# A minibinder's interface with a DjlA domain protein

The target was a co-chaperone DjlA N-terminal domain-containing protein from Alphaproteobacteria.

Target sequence: MSKNKSKENAVIEFLKNWVSSDNPHPHEQDDNLVEAVSALLLEAAMIDGQIDSAEIEQTKHAICSFFDISEAQATQTIQKLSEDAGHKHEFHSLTKQIRESCDYEERIYILSMLWQIVLADDEIDQLESNLMRRLSGLLFVSDVDSGKAKQQARTRLA

Starting minibinder: MSDDERDLRKLIALAALIAAIAGIAIRKARRRGDPRRRERVIEIARENFREMLRRYRERLRRRRR

All structures and binding effects described here were computed, and none was measured.

## Hydrophobic surfaces of the binder's helices

The first mutant combined A19D, I24E and R55K, and computed binding went down sharply. Binder D19 lay near the like-charged target E43, while binder E24 set a carboxylate against target L131, where isoleucine had rested. Binder K55 hydrogen-bonded to target Y109, its predecessor's partner. The acids were the likelier culprits, although neither was tested alone.

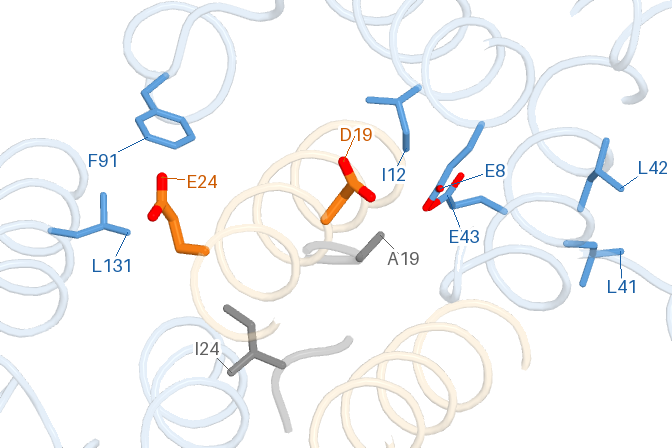
A19D and I24E, with old side chains in gray, new ones in orange and target residues, including E43 and L131, in blue. Dashes in these pictures mark polar contacts in a single prediction; some don't hold up in repeat predictions, and the text doesn't count them.

L8Y, I21Y and R50L together were predicted to impair binding severely. Binder I21 had nestled among target F91, I117, L131 and L135; tyrosine occupied this hydrophobic patch in a shifted pose, perhaps because it was too bulky. R50L removed a salt bridge to target D31, while binder Y8 added contact with target I12.

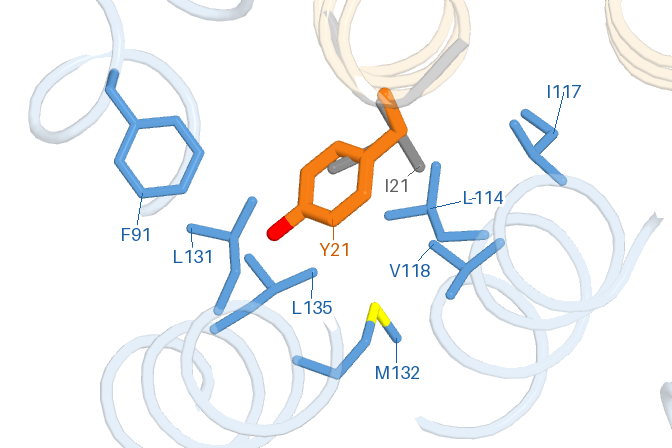
I21Y among target F91, L114, L131 and L135, with the old binder overlaid on the new pose.

V41S alone left the binder far less likely to bind, by the model. Valine and serine both only grazed target I117 and A120, so direct contacts explained little. The pose moved and binder I21 lost target F91, suggesting that valine had helped to position the helices.

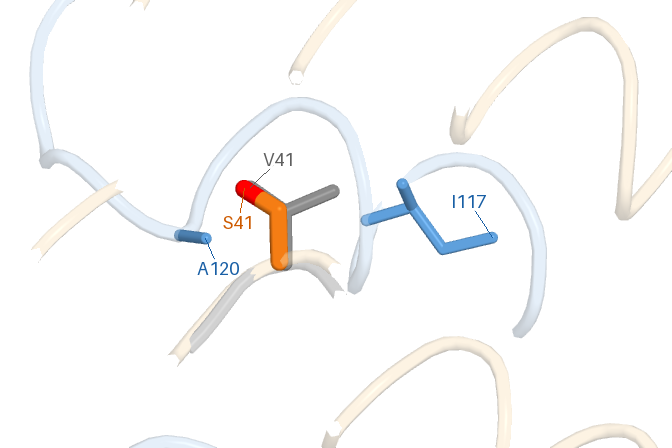
V41S beside target I117 and A120, with the old binder overlaid on the new pose.

## The first helix and its polar margins

The mutant carrying K10V, I12K and R27A outperformed the starting design in silico and became the incumbent. Binder positions 10 and 27 gave up salt bridges to target E106 and D48, touching target Q97 and H61 instead. In the shifted pose, binder K12 lay against target V11. These contacts did not reveal which change had helped.

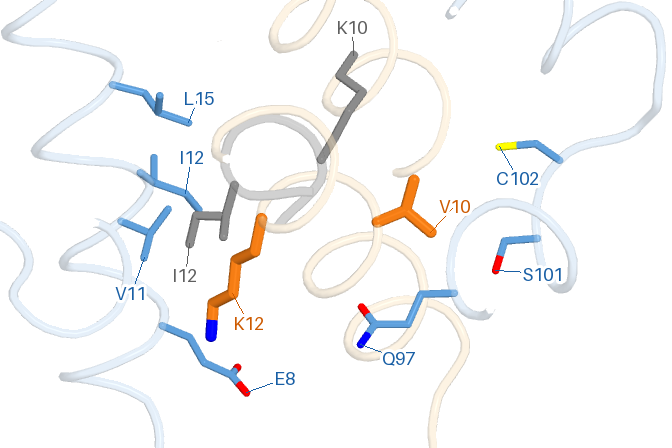
I12K and K10V with target V11, Q97, S101 and C102.

Adding A20F, I26L and R46K left computed binding about level, and the incumbent stayed. Binder F20 reached target L40, F91 and L131, whereas alanine had touched target L41. However, binder position 26 lost target S65, and position 46 lost target W18 and V19. Gains and losses may have cancelled.

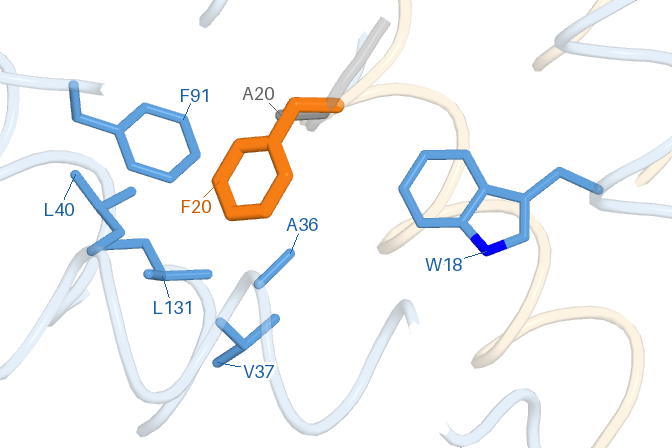
A20F near target L40, F91 and L131, with the old binder overlaid on the new pose.

The reversion V10K was computed to be roughly neutral and was not kept. Lysine left target Q97 and restored the salt bridge to target E106. That bridge therefore seemed to offer little net benefit, and the earlier improvement probably owed more to I12K, R27A or both.

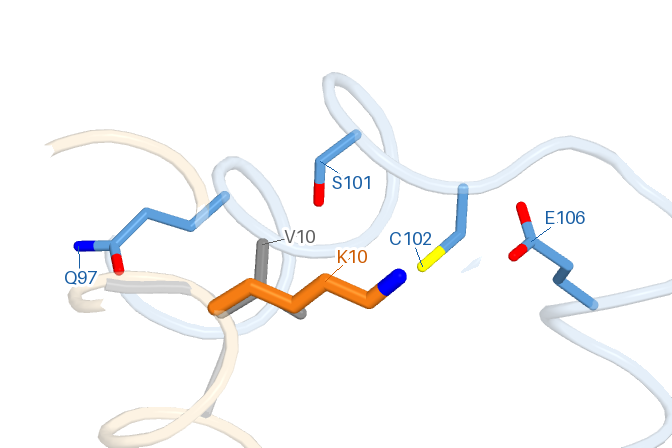
V10K with target Q97, S101, C102 and E106.

K28H, R40V and I42Y were jointly computed to be unfavorable. Binder H28 hydrogen-bonded to target D121 but lacked lysine's salt bridges to target D121 and E128. Binder V40 remained peripheral, and binder Y42 gained hydrogen bonds, including one to target H25. A mostly uncharged histidine at this acidic patch may have cost more than tyrosine supplied.

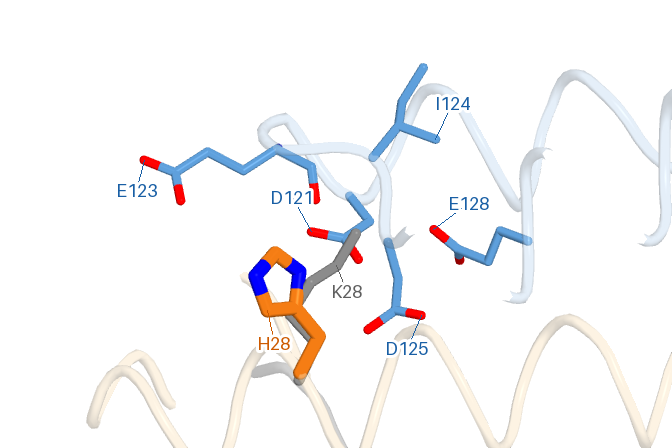
K28H facing target D121, E123, D125 and E128.

With R32L alone, computed binding also went down. The arginine had formed salt bridges with target D121 and E123, whereas leucine found no lasting partner. This isolated change supported the inference that the target's acidic loop favored positive charge.

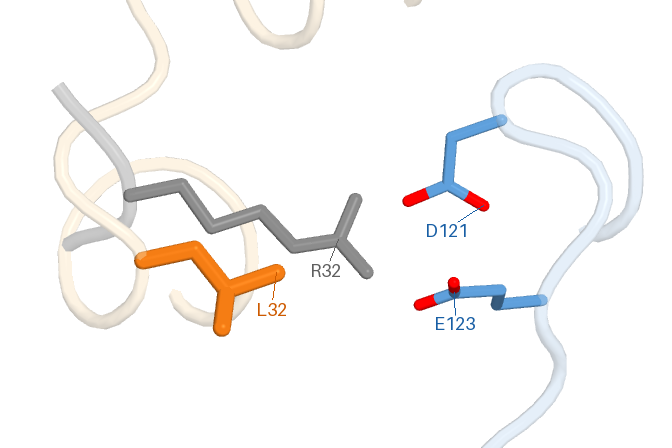
R32L beside target D121 and E123.

## The central patch and its borders

A20R was predicted to improve binding, and this mutant became the incumbent. Where alanine had touched target L41, arginine lay against target F91 and hydrogen-bonded to the backbone of target H89. The pose shifted, bringing binder L8 onto target N32, E35 and A36. Phenylalanine at position 20 had also reached target F91 without net gain, albeit alongside other changes, so arginine's polar tip or the new pose may have mattered more than bulk.

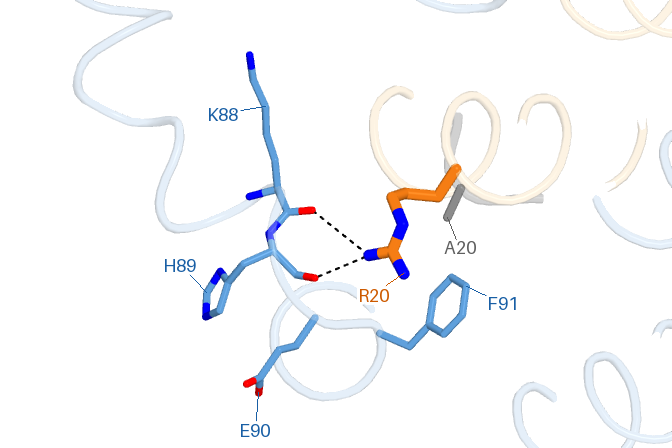
A20R near target H89 and F91, with the old binder overlaid on the new pose.

A25W underperformed the new incumbent in silico. Alanine had only skimmed target I117 and E128, while tryptophan contacted target V118 and L131 and hydrogen-bonded to target E128. Binder K28 lost packing against target D125 and E128, which suggested that the large ring had crowded a useful neighbor.

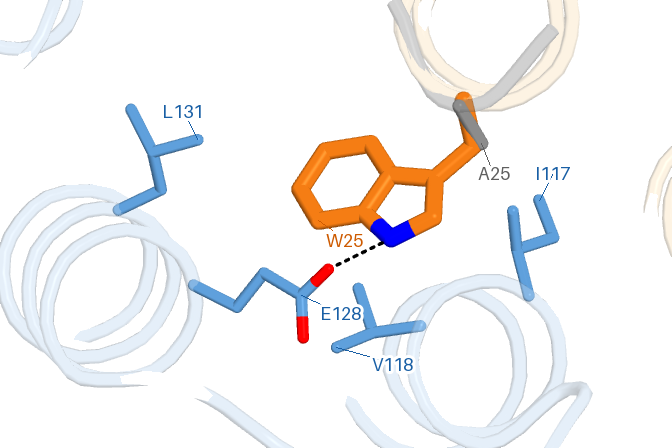
A25W among target V118, E128 and L131, with the old binder overlaid on the new pose.

The combination of L11F, A15E and R46Y was computed to be strongly unfavorable. Binder L11 had rested against target A36 and L40, but neither F11 nor E15 of the binder held a stable contact. Binder Y46 met target V11, I12 and L15 in an altered pose that separated binder L8 from its partners. Disengagement of the start of the first helix was a plausible cause.

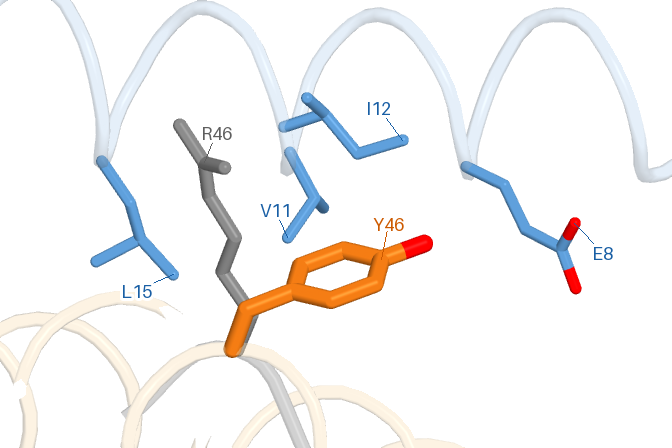
R46Y near target V11, I12 and L15, with the old binder overlaid on the new pose.

K12R, V41Y and R61Q made little difference to predicted binding and were not carried forward. Binder R12 kept lysine's salt bridge to target E35 but lost that to target D84. Binder Y41 and Q61 gained hydrogen bonds to target D121 and N23, respectively, possibly compensating. Position 41 thus tolerated an aromatic ring in this company.

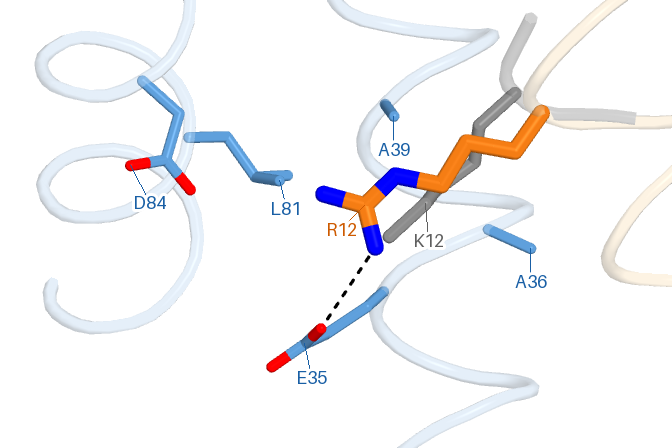
K12R with target E35, A39 and D84.

Computed binding fell steeply with L8A, I18Y and A25G. Binder A8 lost leucine's contacts with target N32, E35 and A36, while binder Y18 pressed against target M113, L114 and I117 in a shifted pose. Glycine made no steady contact and may have destabilized the helix. The individual contributions could not be separated.

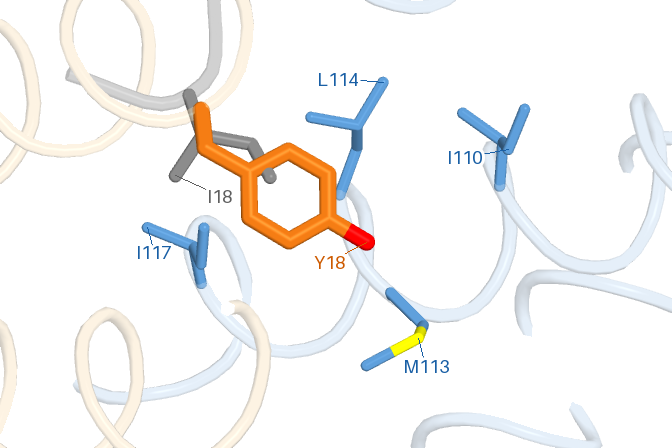
I18Y against target M113, L114 and I117, with the old binder overlaid on the new pose.

## The target's flanking helices

A mutant with I26A, R40K and L53Y was about as likely to bind as the incumbent, by the model, and was set aside. Binder A26 lost target I47, and binder K40 gained a hydrogen bond to the backbone of target A120. Binder Y53 retained target W18 and V37 while trading target L40 for V19, apparently preserving enough hydrophobic contact.

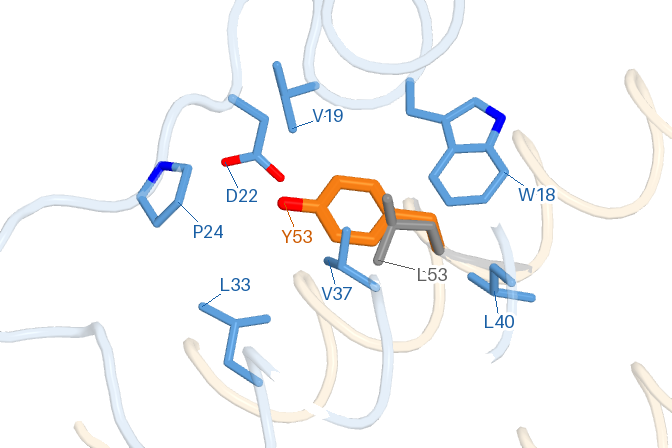
L53Y among target W18, V19, V37 and L40.

L8I was predicted to impair binding. Isoleucine kept target N32 and A36 but no longer reached target E35. Because it branches closer to the backbone than leucine, it may have suited both this surface and the helix less well.

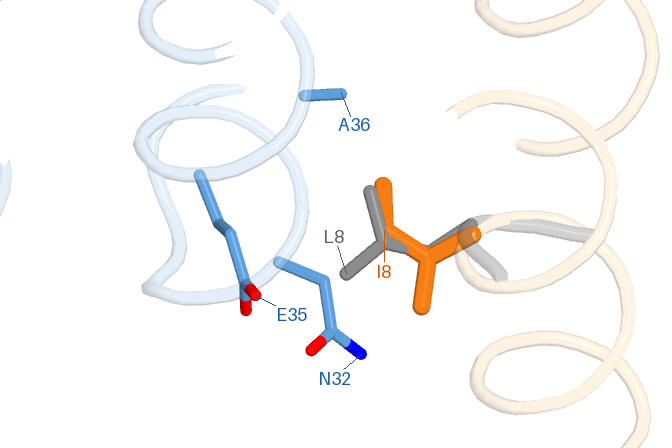
L8I beside target N32, E35 and A36.

A13E underperformed in silico. Alanine had sat against target L94 and Q97; glutamate spread along target L94 to I98 and made backbone hydrogen bonds. Meanwhile, binder K12 lost its salt bridge to target D84, and binder L14 lost target I98. These losses, together with the cost of confining a charge, probably outweighed the added contacts.

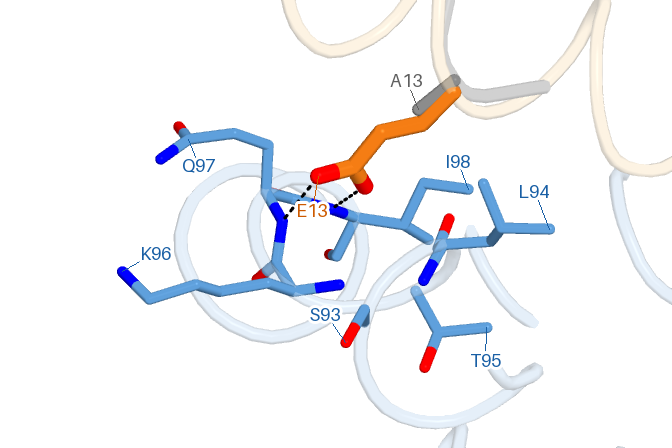
A13E alongside target S93 to I98.

## What the predictions favored

The best design carried K10V, I12K, A20R and R27A. It far outperformed the starting design in silico, and its interface was predicted with confidence.

Final minibinder: MSDDERDLRVLKALAALIARIAGIAIAKARRRGDPRRRERVIEIARENFREMLRRYRERLRRRRR

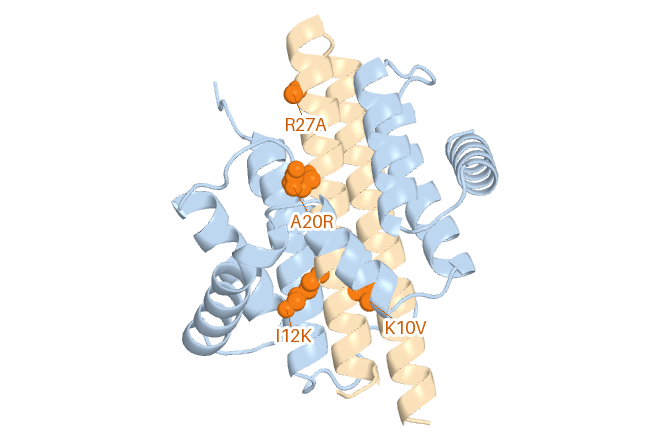
The final complex, with the target in pale blue, the binder in pale orange and side chains that differ from the start as orange spheres.

The predictions favored a hydrophobic center with basic borders. Binder L14, L17, I21 and I44 covered target F91, I98, I110, L114 and I117, while binder L11, F49 and L53 gathered around target L40. Leucine was preferred at binder position 8, alanine at 13 and 25, and a side chain with hydrophobic bulk at 41. Arginine suited position 20, where it could both lie against an aromatic ring and bond to the target's backbone. Binder K12, K28 and R37 paired with target carboxylates, and arginine was preferred to leucine at 32, although its salt bridges belonged to earlier poses.

The predictions disfavored glutamate at binder position 13, tryptophan at 25, serine at 41 and even isoleucine at 8. Less certainly, because the changes came in groups, they argued against acids at 15, 19 and 24, aromatic rings at 11, 18 and 21, and loss of charge at 28. Larger side chains often gained contacts without improving computed binding, particularly when established contacts were lost elsewhere.